Interviewer: The target is Replication factor A protein 3 from Agaricomycetes.

Target sequence: MADHVTPRVNFAQHSKFVGRTVRVAGKVKKTNHDQTLVLECSDGGEILAKMSMEHQVDTAFVELIGQVLEPGVLKVRAVISLSDDMDTKILNYVAELWHDPKYESMF

Starting minibinder: MSDEELKKRLKLLLEFHLELYKLVKKFGVDEKLFFSKISFAYIYNKKVFEEVKKNPKIYEEVKKEIEADPKDVDEVYNLILEIVQ

A model of the two together, with the target as the first chain:
């Protein structure tokens, strides 16, 4: 049986998922005092991530799991640390591959 | 699930992961860490791999239909099985 898979998205893709939970990978650009974070997505667009006190950001590159509240704004549910150095081209290929119509039935 | 549907799903899963595998090899990233952290799709399709293990002929048939080096297909298949355990 196939279980529900939370879709991976880049910046260009995320606005189609308002109200839904997505996975967004990218580089942490800035952490703010108000528990928000600016994430540079794998295709260069920036998302404002609304965090909670329990969420820790340990690496420069992360994957955020969260609900798209509106275009450009994510309510974070979980943070996955990836690495301090990662090729954004590979992250972007993953996001694009996730939405290739060829593989749609896989998800 | 019919054998034909199982073959279709296995082919898609293998082709998807072969694309990721080529990128991982090109950029020199740790394959196991990358697949375990990034490619969750195989986890949610674990039943497909369980059914294929019961009838290995299905894998051999699907492998012939994939336009890739059979050695790479074998490596990707085994890597997924190793992670799913």
């Amino acid at each position: 049986m196939a279980d529900h898979v939370t879709p991976r998205v880049n910046f260009a893709q995320h606005s189609k998922f308002v109200g839904r939970t997505v996975r967004v990978a990218g580089k942490v650009k800035k952490t703010n005092h108000d528990q928000t974070l600016v994430l540079e997505c794998s295709d260069g667009g920036e998302i404002l991530a609304k965090m909670s006190m329990e969420h820790q950001v340990d690496t420069a590159f992360v994957e955020l799991i969260g609900q798209v509240l509106e275009p450009g704004v994510l309510k974070v549910r979980a943070v996955i640390s990836l690495s301090d150095d990662m090729d954004t081209k590979i992250l972007n290929y993953v996001a694009e591959l996730w939405h290739d119509p060829k593989y749609e039935s896989m998800f | 699930m019919s054998d034909e549907e199982l073959k279709k799903r296995l082919k898609l899963l293998l082709e998807f992961h072969l694309e990721l595998y080529k990128l991982v090899k090109k950029f020199g990233v740790d394959e196991k860490l990358f697949f375990s952290k990034i490619s969750f799709a195989y986890i949610y399709n674990k039943k497909v791999f369980e059914e294929v293990k019961k009838n290995p002929k299905i894998y051999e048939e699907v492998k012939k239909e994939i336009e890739a080096d059979p050695k790479d297909v074998d490596e990707v298949y085994n890597l997924i099985l190793e992670i799913v355990q």

Designer: All structures and binding changes here are computed rather than measured, and come from how a prediction model rates each variant's interface.

Interviewer: What does Leu13Ile do in the binder's first helix?

Designer: The mutant scores level with the parent sequence and is not kept. Leucine rests against target Met106, while isoleucine only grazes it, so close contact here seems dispensable.

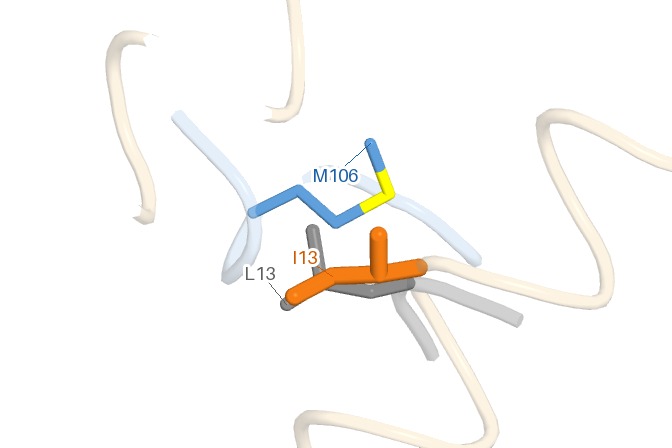
Leu13Ile beside target Met106, with the old side chain gray, the new one orange and target residues blue. Dashes in these pictures mark polar contacts in a single prediction; some don't hold up in repeat predictions, and the text doesn't count them.

Interviewer: And Ala41Pro, in the loop after that helix?

Designer: The modelled interface holds steady, so alanine stays. Proline loses most of the contact with target Phe107, and binder Asn45 loses its hydrogen bond to the target's Met106 backbone, at no apparent cost.

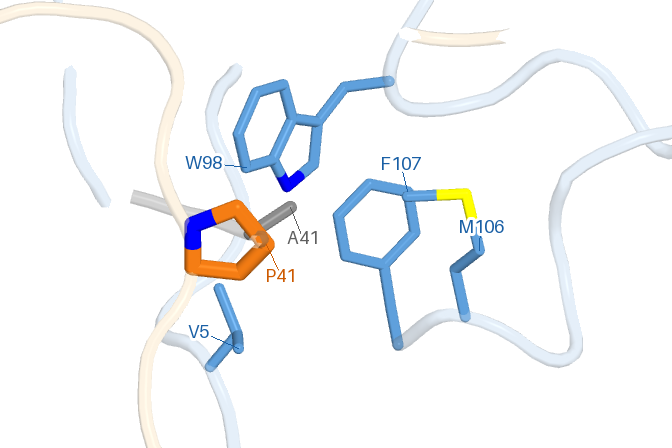
Ala41Pro with target Val5, Trp98, Met106 and Phe107.

Interviewer: What about Val24Ala + Phe40Met?

Designer: Predicted binding is unchanged, and neither is kept. Alanine gives up a faint first-helix contact with target Ile90, while the loop methionine lies against target Arg23 as phenylalanine does.

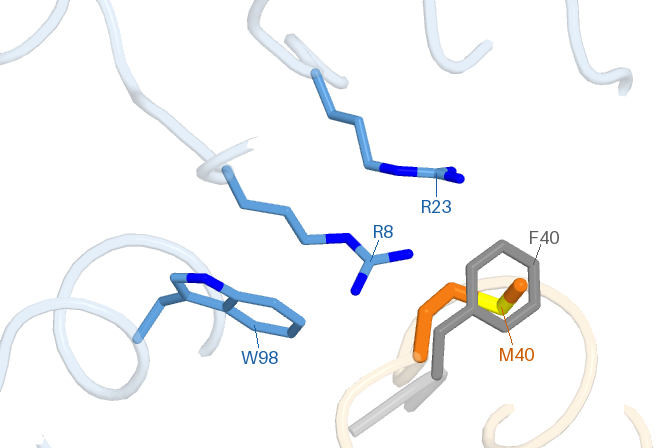
Phe40Met with target Arg8, Arg23 and Trp98.

Interviewer: How does Ser39Glu fare?

Designer: It scores about the same, so serine remains. This loop position only brushes target Arg8. Glutamate also reaches toward target Val94 and Trp98, but forms no salt bridge with the arginine.

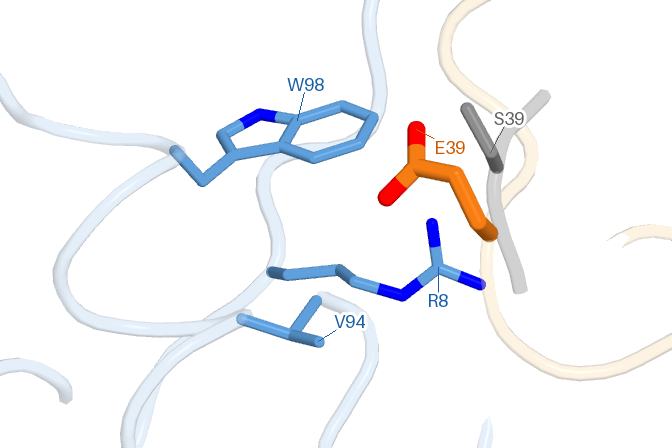
Ser39Glu with target Arg8, Val94 and Trp98.

Interviewer: And next door, Ile38Leu?

Designer: The parent sequence stands, with no real change in predicted binding. Leucine retains the backbone hydrogen bond to target Arg8 and trades target Val94 for Leu82, Met86 and Leu91, apparently an even exchange of nonpolar contacts.

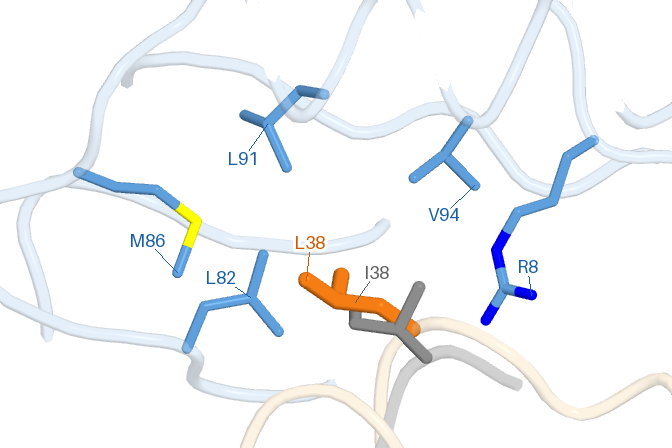
Ile38Leu with target Arg8, Leu82, Met86, Leu91 and Val94.

Interviewer: What happens with Ile38Asp?

Designer: The modelled interface improves, and this becomes the parent sequence. The pose shifts: position 38 leaves target Arg8 and Val94 for a salt bridge and backbone hydrogen bond with target Arg23. Binder Leu33 now bonds to Arg8, and binder Leu20 meets target Trp98. Charge pairing may favor this new seating, which outweighs some lost packing.

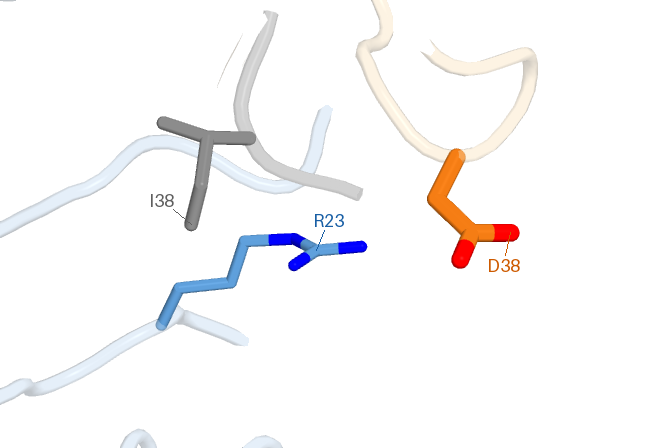
Ile38Asp with target Arg23, the old binder overlaid on the new pose.

Interviewer: And Glu19Asp, in the first helix?

Designer: Predicted binding is stronger, so it joins the parent sequence. The shorter acid stays against target Leu97 but moves its hydrogen bond from target Tyr93 to Tyr103. Binder Leu20 and Leu23 gain contact with target Val94, and binder Glu15 adds a backbone hydrogen bond to Tyr103. The helix probably sits more snugly, although binder Asp38 loses its backbone bond to target Arg23.

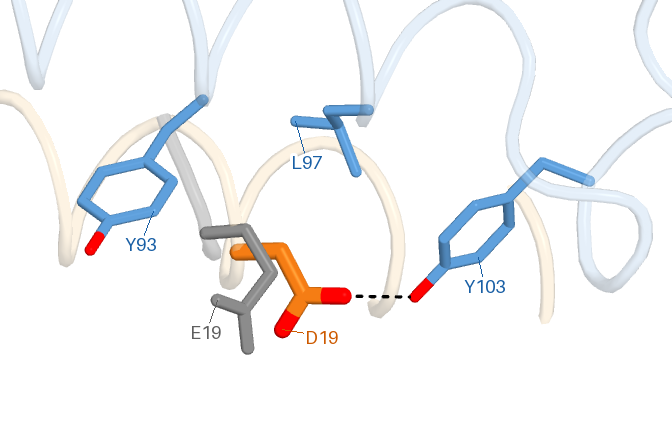
Glu19Asp with target Tyr93, Leu97 and Tyr103.

Interviewer: What comes of Ala41Leu?

Designer: It scores alongside the parent sequence and is dropped. Alanine touches target Phe107, whereas leucine finds no lasting partner. As with proline, that contact looks optional.

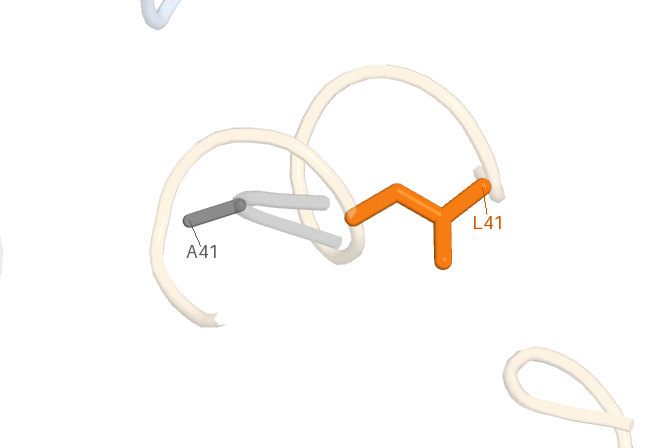
Ala41Leu, with the old binder overlaid on the new pose and no target residue close enough to draw.

Interviewer: And Phe40Leu?

Designer: The modelled interface is no better or worse, so phenylalanine stays. In this pose the ring only skims target Val5, leaving little to lose when leucine falls out of contact.

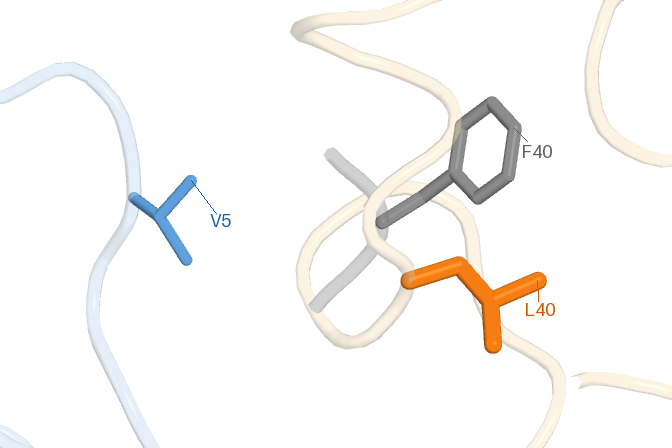
Phe40Leu with target Val5.

Interviewer: How about Ile43Leu, in the second helix?

Designer: Predicted binding holds, and the parent sequence is retained. Leucine loses isoleucine's contact with target Asp3, a pairing of hydrocarbon and acid that probably contributes little.

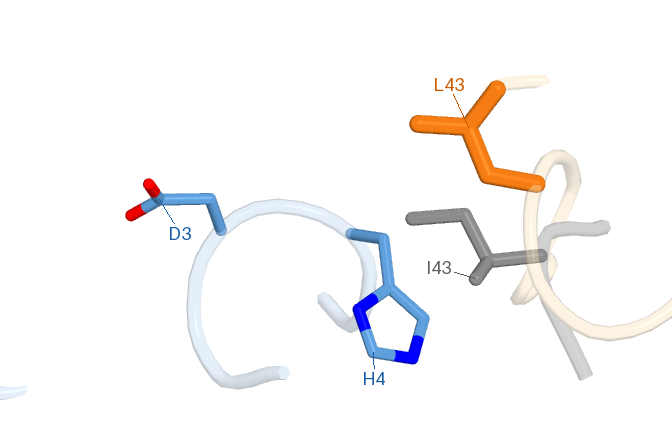
Ile43Leu with target Asp3 and His4.

Interviewer: What does Phe27Ser + Asp38Trp do?

Designer: The modelled interface deteriorates sharply, and both are discarded. The first-helix phenylalanine covers target Asp87, Lys89, Ile90 and Tyr93, while serine merely grazes Asp87 and Ile90. Aspartate lies loosely by target Arg23 here; tryptophan instead settles among target Arg8, Leu82, Met86 and their neighbors. The pose shifts, pulling binder Leu20 and Leu23 off target Val94. Either mutation could be responsible.

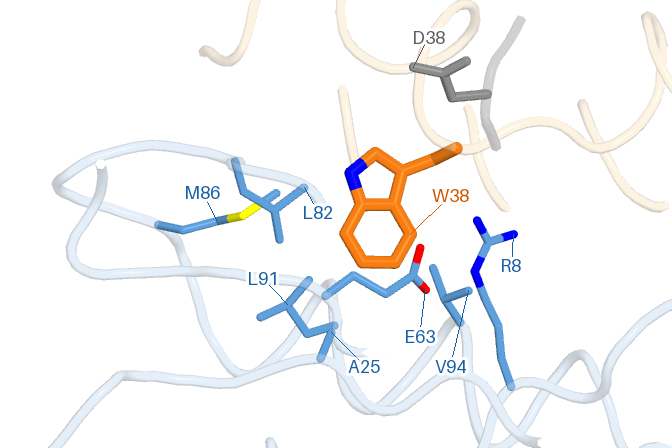
Asp38Trp with target Arg8, Ala25, Glu63, Leu82, Met86, Leu91 and Val94, the old binder overlaid on the new pose.

Interviewer: And Tyr42Phe, in the second helix?

Designer: It scores far below the parent sequence, so tyrosine stays. Removing the hydroxyl costs only faint contacts with target Asp3 and Val5, which do not explain so large a drop.

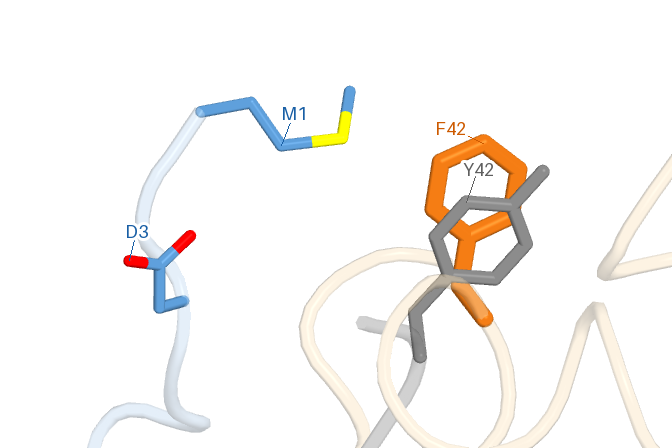
Tyr42Phe with target Met1 and Asp3.

Interviewer: What about Asn45Ile, further along?

Designer: Predicted binding is essentially the same, and asparagine is kept. A light touch on target Met106 disappears, while binder Asp38 regains its backbone bond to target Arg23 and binder Phe40 meets target Trp98.

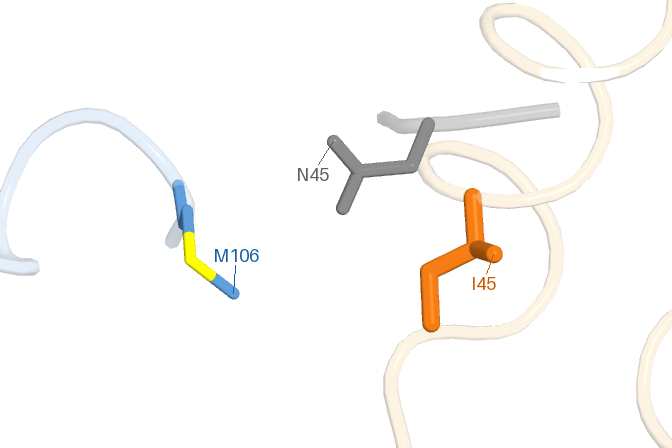
Asn45Ile with target Met106.

Interviewer: How does Tyr44Lys + Glu67Lys turn out?

Designer: This mutant scores above the parent sequence and replaces it. Tyrosine only brushes target Met106 and Phe107. Lys44 reaches from the second helix to lie against target Asp3 and Phe107 and hydrogen-bond to the target's Ser105 backbone, which suits a long chain with a charged tip. Loop position 67 has no lasting target contact either way. Lys44 is the likelier contributor, but the pair's effects cannot be separated.

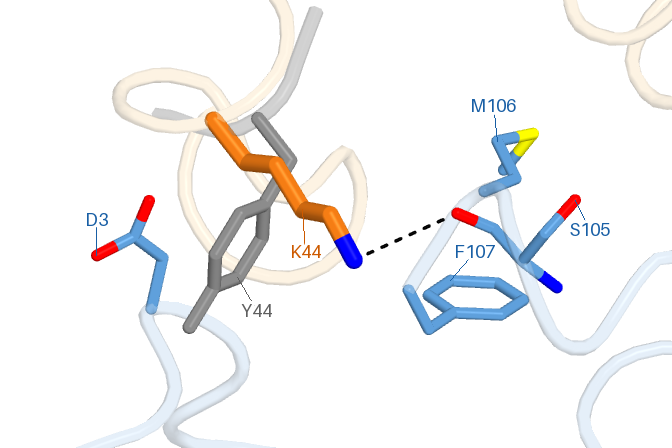
Tyr44Lys with target Asp3, Ser105, Met106 and Phe107.

Interviewer: And Phe16Leu + Lys44Leu?

Designer: Predicted binding is much weaker, and neither is adopted. In the parent sequence, the first-helix Phe16 nestles among target Leu97, Trp98, Tyr103, Met106 and Phe107. Leucine may underfill that site, and at 44 it cannot supply lysine's hydrogen bond. The model cannot place this mutant reliably, so both explanations are tentative.

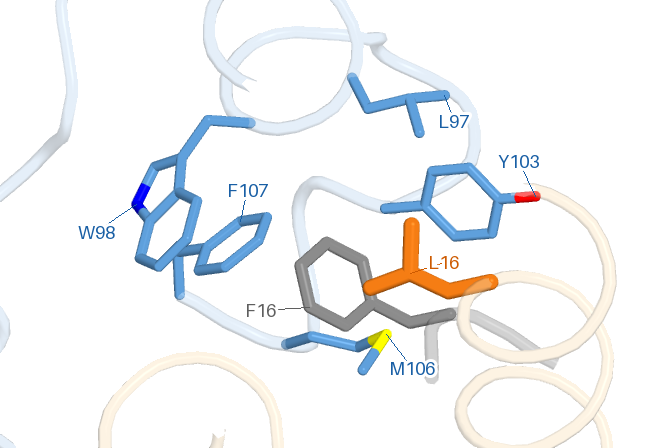
Phe16Leu with target Leu97, Trp98, Tyr103, Met106 and Phe107.

Interviewer: What is the effect of Val24Phe?

Designer: The modelled interface deteriorates greatly, so valine stays. Valine just reaches target Ile90, but the ring finds no steady partner. Binder Leu23 loses target Val94, binder Phe27 loses target Lys89, and binder Glu15 loses its backbone bond to target Tyr103. Since alanine is tolerated in an earlier pair, bulk here may unsettle the helix.

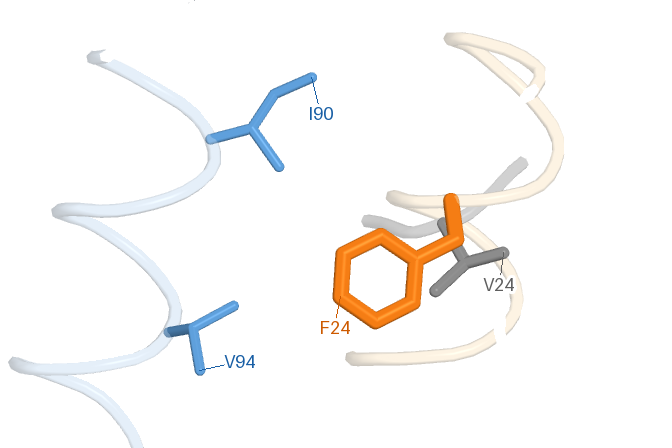
Val24Phe with target Ile90 and Val94.

Interviewer: And Ile43Met?

Designer: It scores on a par with the parent sequence and is set aside. Like leucine, methionine lets go of target Asp3. Meanwhile binder Ser39 moves from target Trp98 to Arg23.

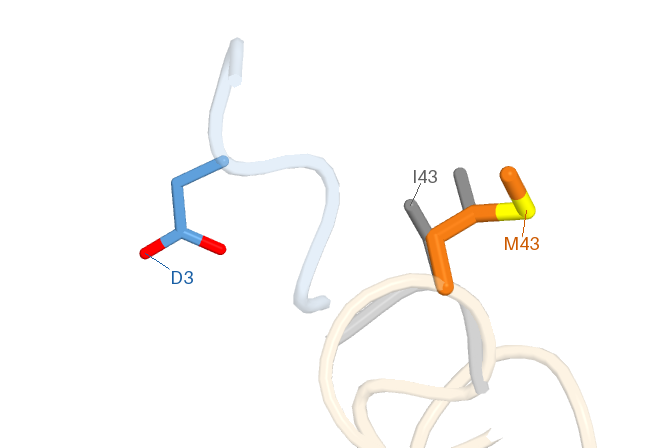
Ile43Met with target Asp3.

Interviewer: What happens with Phe34Tyr + Lys44Gln?

Designer: The mutant scores well below the parent sequence, which stands. The loop's Phe34 sits against target Ile90, Leu91 and Val94, with a backbone hydrogen bond to target Arg8. Tyrosine touches only Arg8 and Val94 and loses that bond, perhaps because its hydroxyl suits the nonpolar patch poorly. Glutamine loses lysine's contacts and just skims target Met106. Either loss could explain the result.

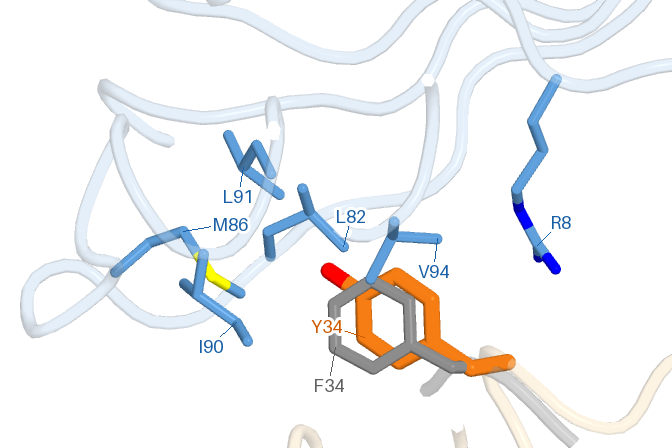
Phe34Tyr with target Arg8, Leu82, Met86, Ile90, Leu91 and Val94.

Interviewer: And Leu20Ser?

Designer: Predicted binding is far weaker, so leucine stays. From the first helix it presses against target Val94, Leu97 and Trp98, a greasy surface that small, polar serine probably cannot cover. No dependable placement emerges for the mutant.

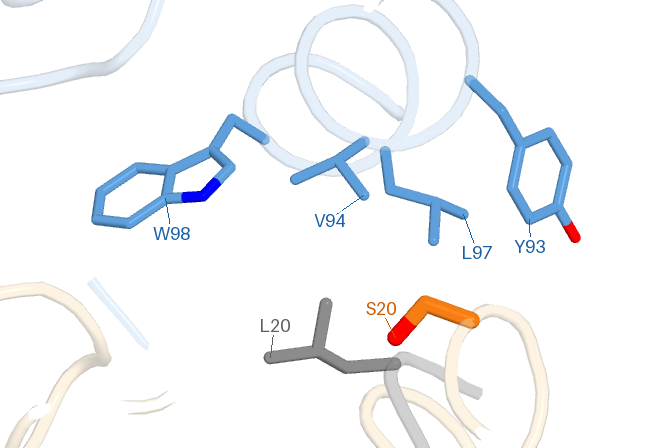
Leu20Ser with target Tyr93, Val94, Leu97 and Trp98.

Interviewer: Which design comes out best overall?

Designer: The one carrying Glu19Asp + Ile38Asp + Tyr44Lys + Glu67Lys. It scores far above the start, with a confidently predicted interface.

Final sequence: MSDEELKKRLKLLLEFHLDLYKLVKKFGVDEKLFFSKDSFAYIKNKKVFEEVKKNPKIYEEVKKEIKADPKDVDEVYNLILEIVQ

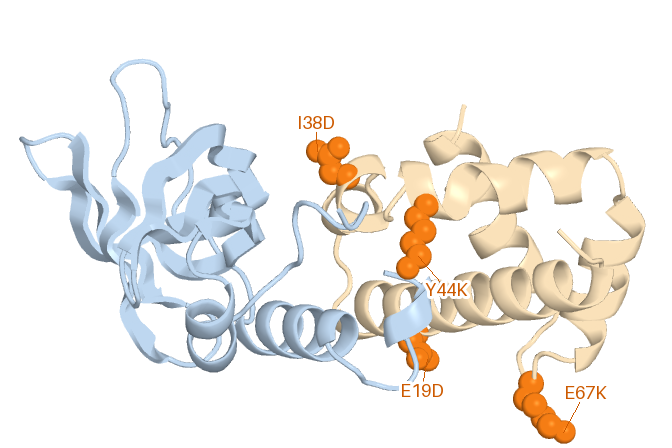
The final complex, with the target pale blue, the binder pale orange and side chains that differ from the start as orange spheres.

Interviewer: What does this target want from a binder?

Designer: The predictions favor a nonpolar face covering the target's surface from Ile90 to Phe107. Binder Phe16, Leu20, Leu23 and Phe27 supply it from the first helix, with Phe34 from the loop. Support is most direct for Leu20, since the phenylalanines change only in paired mutations and Leu23 is untested.

Around that core, they favor aspartate at binder position 19 to hydrogen-bond with target Tyr103, aspartate at 38 to pair with target Arg23, and probably lysine at 44 to reach the target's Ser105 backbone. Binder positions 13, 39, 40, 41, 43 and 45 tolerate the substitutions tried, without gain. The predictions argue against shrinking the core side chains or making them polar, placing a bulky ring at 24, and, for reasons the contacts leave unclear, removing the hydroxyl of binder Tyr42.